Q: The target is acyl-coenzyme A thioesterase THEM4, and the binder is a nanobody. Everything said here about structure or binding comes from computer models, and none of it is an experimental finding.
Target sequence: MFMPMCDAVYLPTFEGCLVCGQPHVNPQTLNRRFKVTPEGVQVSFQADIRQAGYRGIVHGGIITALLDETIGWAVAVSSKKFFVTGELTVRFVRPLPIGLTVTVLGRSLEHKSKYSIGEGEIKDENGTLYAKASGKFFHMRHDQALEVNSYLTFMENDLNILASV
Starting nanobody, numbered sequentially along the chain: QVQLVESGGGLVQAEGSLRLSCLVSGDTSLLVFIGWYRQAPGKQREFVARIKGNGIIEYADSVRGRFTISKDNSKKTLYLQMGSLQPEDTAVYYCRLRSIEPYWGQGTQVTVSS

Q: The first round makes three mutations: Phe33Leu and Ile34Leu in CDR1, and Ile100Leu in CDR3. How would you describe their combined impact on binding?

A: Negative, most likely, and by a large margin. In the starting design, Ile34 packs against the target's Val165 and Ile100 against its Val36, while Phe33 only grazes Asn157. With all three leucines in place, the model no longer settles on a trustworthy placement. Leucine is as greasy as isoleucine but shaped differently, so fit may matter here. The round can't say which mutation does the damage, and the start remains the baseline.

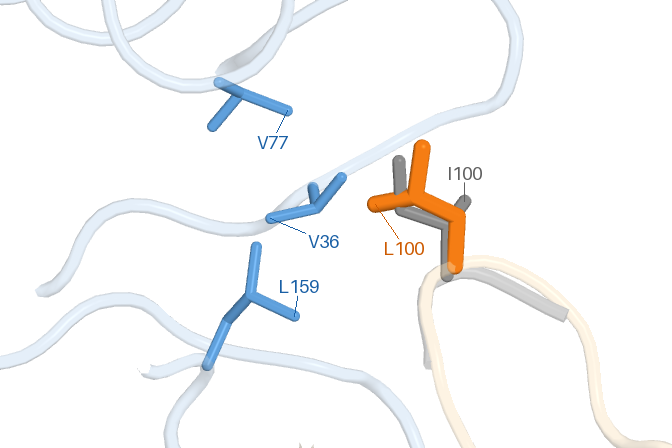
Close-up of Ile100Leu, with the old side chain in gray, the new one in orange and the target's Val36, Val77 and Leu159 in blue. Throughout, dashed lines are the polar contacts of just the one model drawn; the description keeps to bonds found in a majority of the models.

Q: Next is a single mutation in CDR3, Pro102Asp. How does it alter the way the binder recognises the target?

A: Recognition improves, according to the prediction. The contacts don't show why: neither the old proline nor the new aspartate holds a steady contact with the target. The gain is best taken as a computed result without a visible cause. Asp102 is carried forward, and this design becomes the baseline.

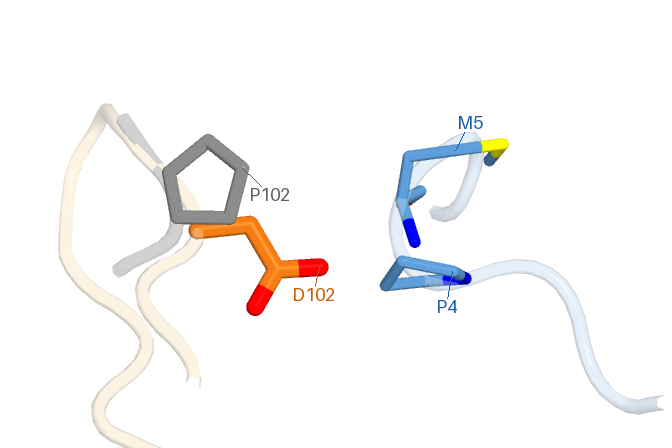
Close-up of Pro102Asp, with the target's Pro4 and Met5.

Q: On that baseline, the next round combines Thr28Ser in CDR1, Lys52Asn in CDR2 and Ile100Val in CDR3. Does the trio bring about stronger binding than the baseline's?

A: No, binding is predicted to weaken greatly. Thr28 starts with a side-chain hydrogen bond to the backbone of the target's Val165 and also packs on that residue. Lys52 lightly brushes Met155 and Glu156, and Ile100 rests on Val36. The modelled complex loses its dependable arrangement once all three change. Serine and valine are each slightly smaller than what they replace, which may cost some packing, but the three effects can't be separated. The baseline stands.

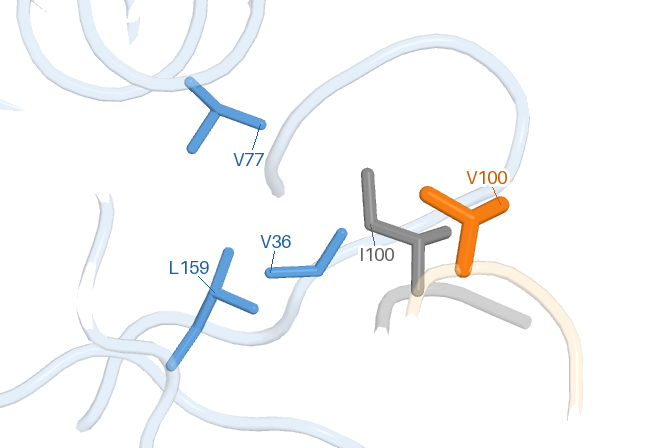
Close-up of Ile100Val laid onto the earlier design's pose, with the target's Val36, Val77 and Leu159.

Q: Now Thr28Ser is tried alone. How would you describe its impact on binding?

A: Negative, most likely, and again large. This isolates the CDR1 position: the change is enough by itself to leave the model without a reliable pose. Serine keeps threonine's hydroxyl but lacks its methyl group, so the likely loss is the small greasy contact with the target's Val165. Thr28 stays in the baseline.

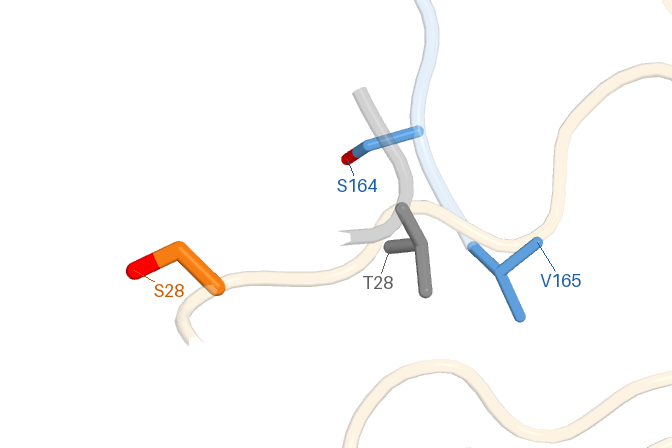
Close-up of Thr28Ser laid onto the earlier design's pose, with the target's Ser164 and Val165.

Q: The following round keeps Thr28Ser and adds two CDR1 neighbours, Ser29Asn and Leu30Asp. How do the three alter the way the binder recognises the target?

A: Recognition worsens in the prediction, though less drastically than with Thr28Ser alone. This time a pose survives. Ser28 loses the hydrogen bond to Val165 and makes only light contact there. Asn29 still packs on the target's Lys80 but gives up Ser29's hydrogen bond to it. Asp30 gains a salt bridge with Lys80 and keeps Leu30's packing on Lys80, Leu159 and Ile161, as well as its backbone pairing with Ala163.

Elsewhere, the binder's Lys52 forms a salt bridge with Glu156, Lys71 reaches the backbone of Ser164, and Val24 packs on Val165, while Leu31 loses its backbone hydrogen bond with Ala163. The new charged contacts apparently don't repay the losses. The baseline is unchanged.

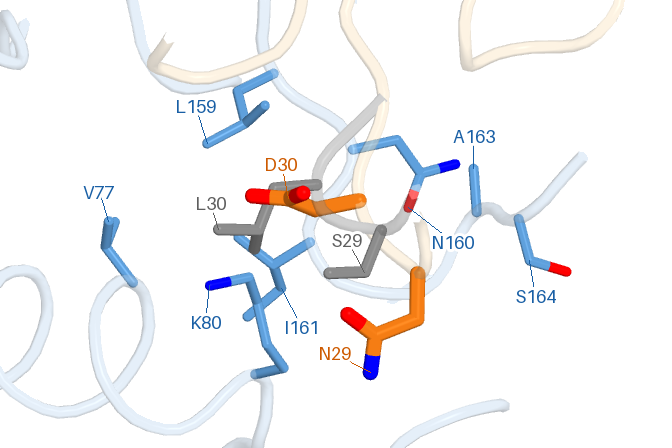
Close-up of Leu30Asp and Ser29Asn, with target residues including Lys80, Leu159, Ile161 and Ala163.

Q: The next set is Lys52Val in CDR2 with Arg98Ser and Asp102Gly in CDR3. Does it bring about stronger binding than the baseline's?

A: No, much weaker binding is expected. Arg98's side chain hydrogen-bonds to the backbone of the target's Asp7, whereas Lys52 has only a faint contact and Asp102 no steady one. No convincing pose remains after the changes. Serine is much shorter than arginine and uncharged, so it may fail to reach Asp7, though the other two mutations could share the blame. Nothing is carried forward.

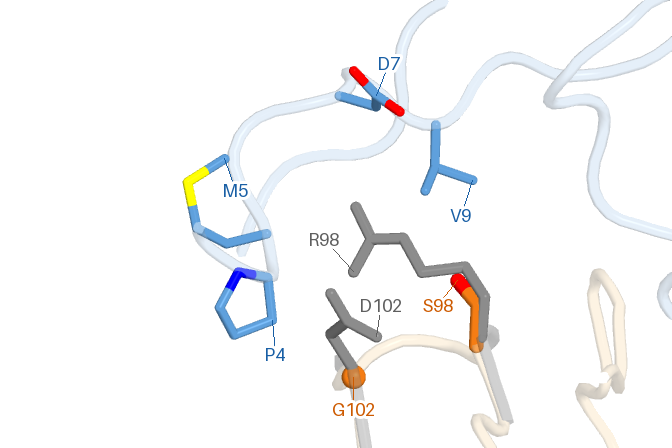
Close-up of Arg98Ser and Asp102Gly laid onto the earlier design's pose, with the target's Pro4, Met5, Asp7 and Val9.

Q: Then come Leu31Ala in CDR1, Gly53Ser in CDR2 and Asp102Pro, which restores the original CDR3 residue. How would you describe their impact on binding?

A: Negative, most likely, with a large drop. Leu31 packs on the target's Ala163, Ser164 and Val165, and its backbone pairs with Asn160 and Ala163. Gly53 offers a backbone hydrogen bond to Asn160. The model can't place the triple mutant with any assurance. Alanine's smaller side chain probably gives up much of leucine's greasy surface, but the round doesn't isolate that effect. The baseline holds.

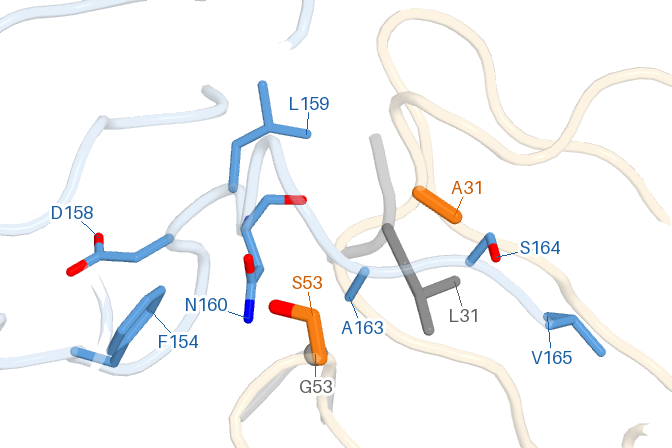
Close-up of Leu31Ala and Gly53Ser laid onto the earlier design's pose, with target residues including Asn160, Ala163 and Val165.

Q: Val32Gln in CDR1, Gly53Phe in CDR2 and Arg98Lys in CDR3 follow. How do they alter the way the binder recognises the target?

A: Recognition is predicted to worsen sharply. Val32 packs among the target's Val9, Asn157, Asp158 and Leu159, Gly53 hydrogen-bonds through its backbone to Asn160, and Arg98 holds the backbone of Asp7. None of these contacts can be relied on in the mutant's model. One plausible strain is phenylalanine's bulk where glycine has no side chain at all. Since the three mutations arrive together, that stays a guess, and the baseline is kept.

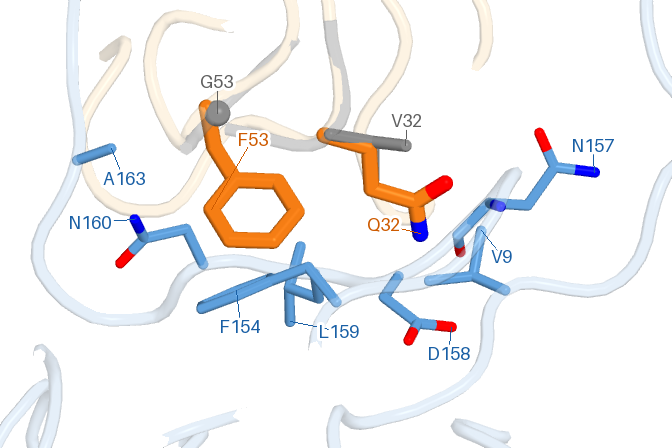
Close-up of Val32Gln and Gly53Phe laid onto the earlier design's pose, with target residues including Val9, Asn157, Leu159 and Asn160.

Q: Leu31Asn in CDR1 is tested by itself. Does it bring about stronger binding than the baseline's?

A: No, binding weakens greatly in the prediction. Here the loss belongs to position 31 alone. Leu31 covers the target's Ala163, Ser164 and Val165 while its backbone pairs with Asn160 and Ala163, and with asparagine the pose is no longer credible. A polar side chain is probably a poor substitute for leucine beside alanine and valine. Leu31 stays.

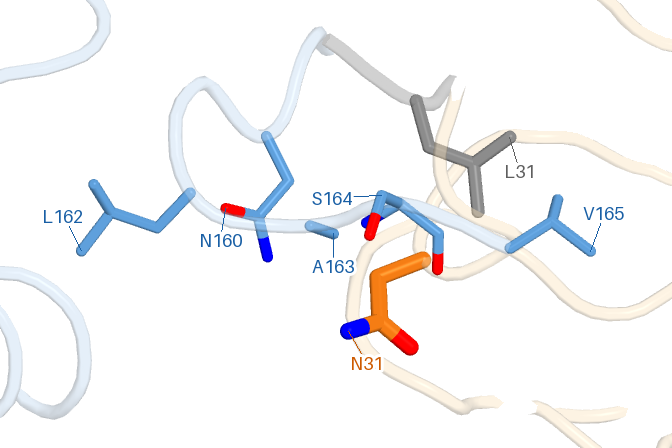
Close-up of Leu31Asn laid onto the earlier design's pose, with target residues including Asn160, Ala163, Ser164 and Val165.

Q: Another CDR1 trio comes next: Thr28His, Ser29Gln and Val32Ile. How would you describe its impact on binding?

A: Negative, most likely, and large. The baseline has Thr28 bonded to the backbone of the target's Val165, Ser29 hydrogen-bonded to Lys80, and Val32 tucked against Val9, Asn157, Asp158 and Leu159. With the trio in place, the model offers no firm account of where the loop goes. All three new side chains are larger, so crowding is a reasonable suspicion, but not one that can be pinned to a single position. The baseline remains.

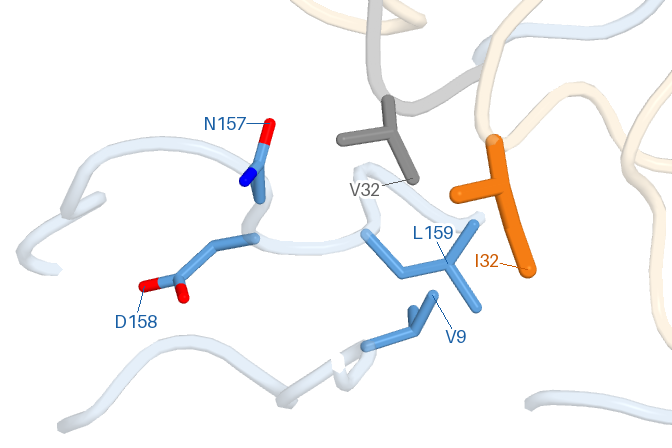
Close-up of Val32Ile, with the target's Val9, Asn157, Asp158 and Leu159.

Q: Leu31Asn now returns, joined by Val32Ile in CDR1 and Asn54Gln in CDR2. How do these alter the way the binder recognises the target?

A: Recognition worsens, with a large predicted loss. Leu31Asn is already very damaging alone, and these partners don't rescue it. Val32 loses its dependable contacts with the target's Val9, Asn157, Asp158 and Leu159, as does Asn54 its packing on Phe154. What Val32Ile and Asn54Gln contribute can't be read from this round. The baseline is untouched.

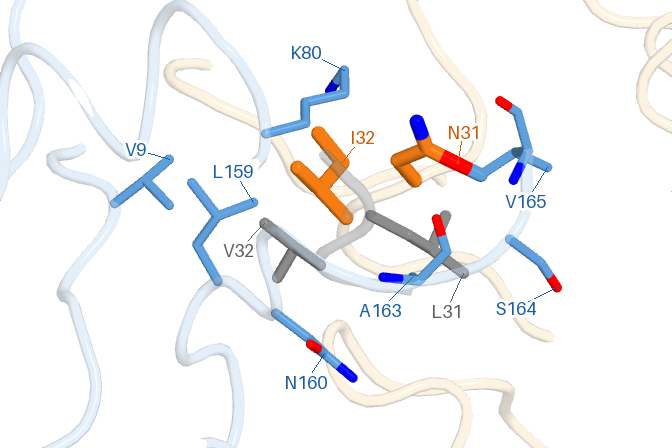
Close-up of Leu31Asn and Val32Ile, with target residues including Val9, Leu159, Asn160 and Ala163.

Q: Leu30Asp, seen earlier in a trio, is now made alone in CDR1. Does it bring about stronger binding than the baseline's?

A: No, binding is predicted to weaken greatly. Leu30 packs on the target's Lys80, Leu159 and Ile161 and pairs through its backbone with Ala163. Aspartate could in principle attract Lys80, yet no trustworthy pose emerges. A charge set beside leucine and isoleucine is probably costly. The earlier trio fared less badly, so the size of the penalty depends on the neighbouring residues. Leu30 is retained.

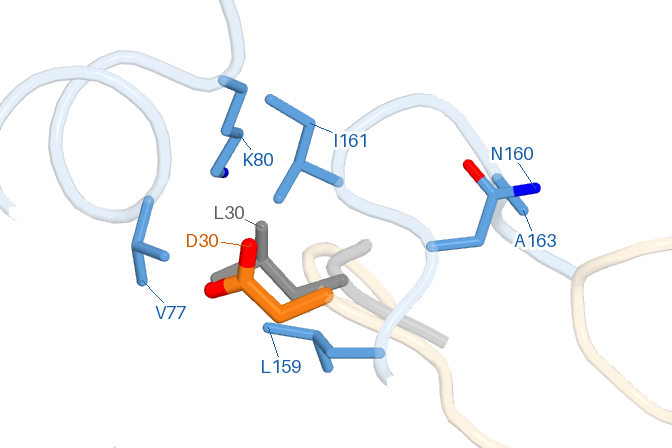
Close-up of Leu30Asp laid onto the earlier design's pose, with target residues including Val77, Lys80, Leu159 and Ile161.

Q: The next round changes one residue in each loop: Asp27Asn in CDR1, Gly53Ala in CDR2 and Arg98Tyr in CDR3. How would you describe the impact on binding?

A: Negative, most likely, and by a wide margin. Asp27 forms a salt bridge with the target's Lys80, Gly53 a backbone hydrogen bond to Asn160, and Arg98 a side-chain hydrogen bond to the backbone of Asp7. The mutant's placement is too uncertain to show any of them surviving. Asparagine has no charge, so the salt bridge with Lys80 can't form, but how much that matters beside the other two changes is unknown. The baseline stays put.

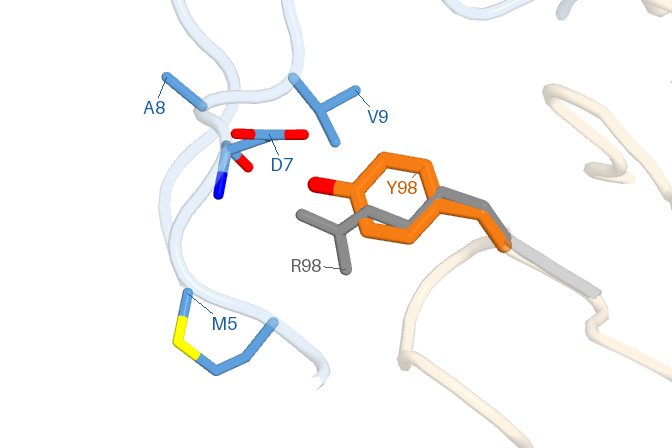
Close-up of Arg98Tyr laid onto the earlier design's pose, with the target's Met5, Asp7, Ala8 and Val9.

Q: Gly53Thr in CDR2 is a single mutation. How does it alter the way the binder recognises the target?

A: Recognition worsens, by a plain rather than a drastic amount in the prediction. Thr53 packs on the target's Asn160 and Ala163, but the backbone hydrogen bond from Gly53 to Asn160 disappears. The binder's Ile34 and Asn73 also lose their packing on Val165, and a new hydrogen bond from Lys76 to the backbone of Val165 doesn't appear to compensate. The added side chain may be what disturbs this tight spot. Gly53 is kept.

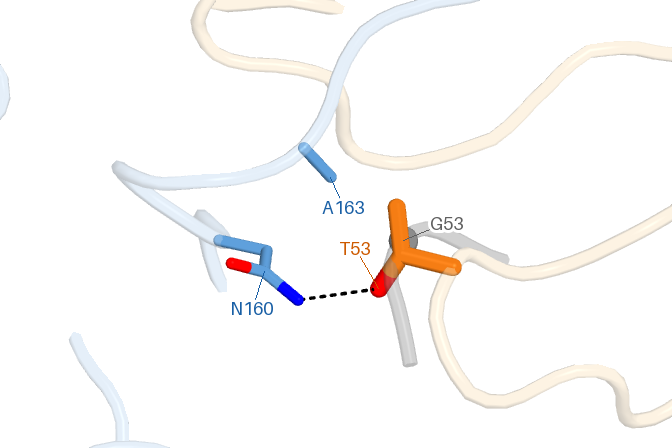
Close-up of Gly53Thr, with the target's Asn160 and Ala163.

Q: Ile34Leu, part of the very first trio, is now tried alone in CDR1. Does it bring about stronger binding than the baseline's?

A: No, binding weakens, again by a plain amount in the prediction. Both the old isoleucine and the new leucine pack on the target's Val165, so the listed contacts don't account for the loss. The baseline keeps Ile34.

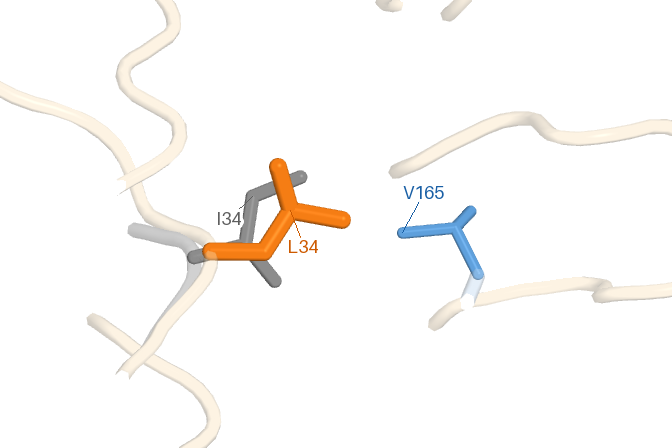
Close-up of Ile34Leu, with the target's Val165.

Q: Phe33Asn in CDR1, Lys52Phe in CDR2 and Asp102Trp in CDR3 come together next. How would you describe their impact on binding?

A: Negative, most likely, and severe. None of the three original residues has more than a light touch on the target: Phe33 on Asn157, Lys52 on Met155 and Glu156, and Asp102 nothing steady. Even so, the model loses its footing when all three change. Those faint contacts don't explain so large a drop, and no single mutation can be blamed. The baseline continues.

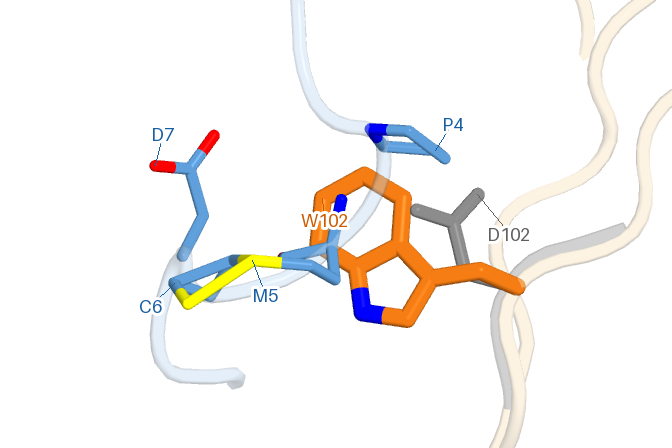
Close-up of Asp102Trp laid onto the earlier design's pose, with the target's Pro4, Met5, Cys6 and Asp7.

Q: The next round pairs two CDR2 mutations, Lys52Asn and Glu58Lys, with Ser99Thr in CDR3. How do they alter the way the binder recognises the target?

A: Recognition improves in the prediction. Glu58 sits close to the target's Glu156, a like charge, whereas Lys58 packs on Glu156 and forms a salt bridge with it. Asn52 replaces lysine's light touch with a side-chain hydrogen bond to the backbone of Glu156. Arg50 now packs on Glu156 and hydrogen-bonds to Asn157, and Phe33 packs on Asn157.

There are small costs: Leu30 loses its packing on Leu159 and Val32 on Asp158, while Thr99 touches only Val9 lightly. Swapping repulsion for attraction at position 58 is a likely contributor, but the three mutations aren't separated. All of them enter the new baseline.

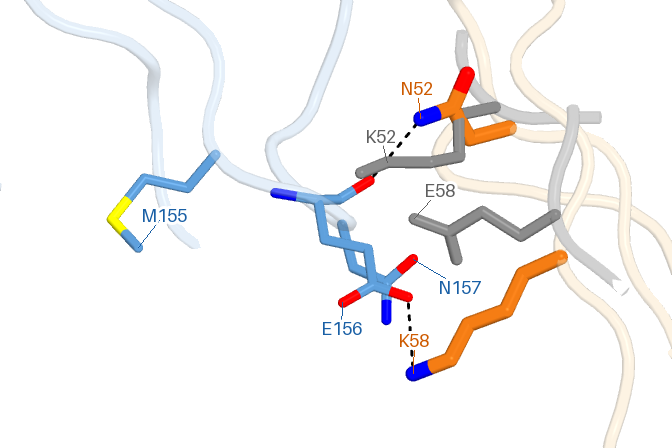
Close-up of Lys52Asn and Glu58Lys, with the target's Met155, Glu156 and Asn157.

Q: On this updated baseline, three CDR1 mutations are made: Leu30His, Phe33Met and Ile34Val. Do they bring about stronger binding than the baseline's?

A: No, binding is predicted to weaken greatly, even though many contacts persist. His30 keeps the backbone pairing with the target's Ala163 and the packing on Val77, Lys80 and Ile161. It also gains contact with Leu159 and a side-chain hydrogen bond to the backbone of Val77. Val34 still packs on Val165. Met33, however, loses Phe33's contact with Asn157, and Arg50 loses its hydrogen bond to the same residue. Weaker hold on Asn157 may contribute, but it hardly explains the full drop. The baseline is not replaced.

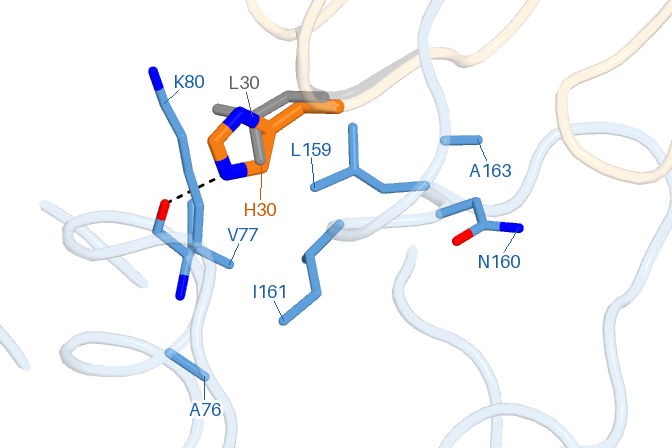
Close-up of Leu30His, with target residues including Val77, Lys80, Leu159 and Ile161.

Q: Which design ends up best overall?

A: The one carrying Pro102Asp, Lys52Asn, Glu58Lys and Ser99Thr. It is predicted to bind far better than the start, with moderate confidence in the modelled interface.
Best design: QVQLVESGGGLVQAEGSLRLSCLVSGDTSLLVFIGWYRQAPGKQREFVARINGNGIIKYADSVRGRFTISKDNSKKTLYLQMGSLQPEDTAVYYCRLRTIEDYWGQGTQVTVSS

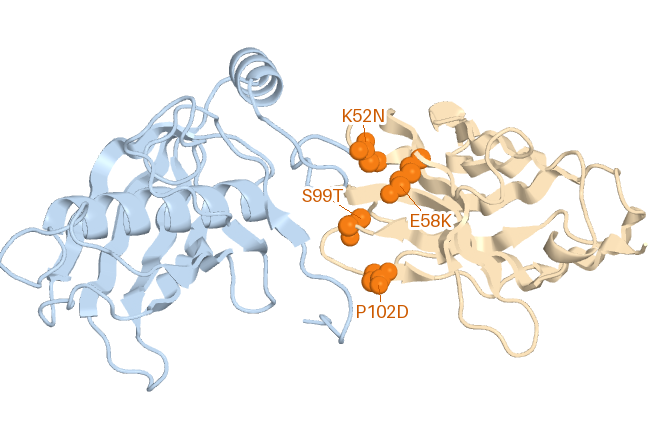
The whole complex, with the target in pale blue, the binder in pale orange, and the side chains that differ from the start as orange spheres.

Q: What does this target want from a binder?

A: The predictions favor a CDR1 that is mostly greasy, with a few well-placed polar groups. Leu30 and Leu31 are best left as leucines, since Leu30Asp and Leu31Asn are each very damaging alone. Thr28 seems to need both its hydroxyl and its methyl, as even serine costs a great deal by itself. Ile34 is preferred over leucine, for reasons the contacts don't reveal. Asp27, Ser29, Val32 and Phe33 also look worth keeping, but their replacements were tried only in groups.

In CDR2, the target's Glu156 favors positive charge opposite it, supplied by Arg50 and Lys58, with a small polar Asn52 alongside. That support for Lys58 and Asn52 comes from a combined round, and Lys52Asn also appears in a losing trio that includes the harmful Thr28Ser. Position 53 favors glycine: threonine is worse alone, and serine, alanine and phenylalanine all appear in losing sets. Asn54 is best kept too, though only glutamine was tried there, in a group.

In CDR3, the predictions favor Arg98 for its hold on the backbone of Asp7 and Ile100 for its packing on Val36, though neither was tested alone. Asp102 is preferred over proline without a clear reason.

What to avoid, then, is polar or charged replacements at Leu30 and Leu31, side chains added at Gly53, and negative charge facing Glu156. Even conservative swaps in CDR1 deserve suspicion, and a new hydrogen bond or salt bridge is no guarantee of a better predicted binder.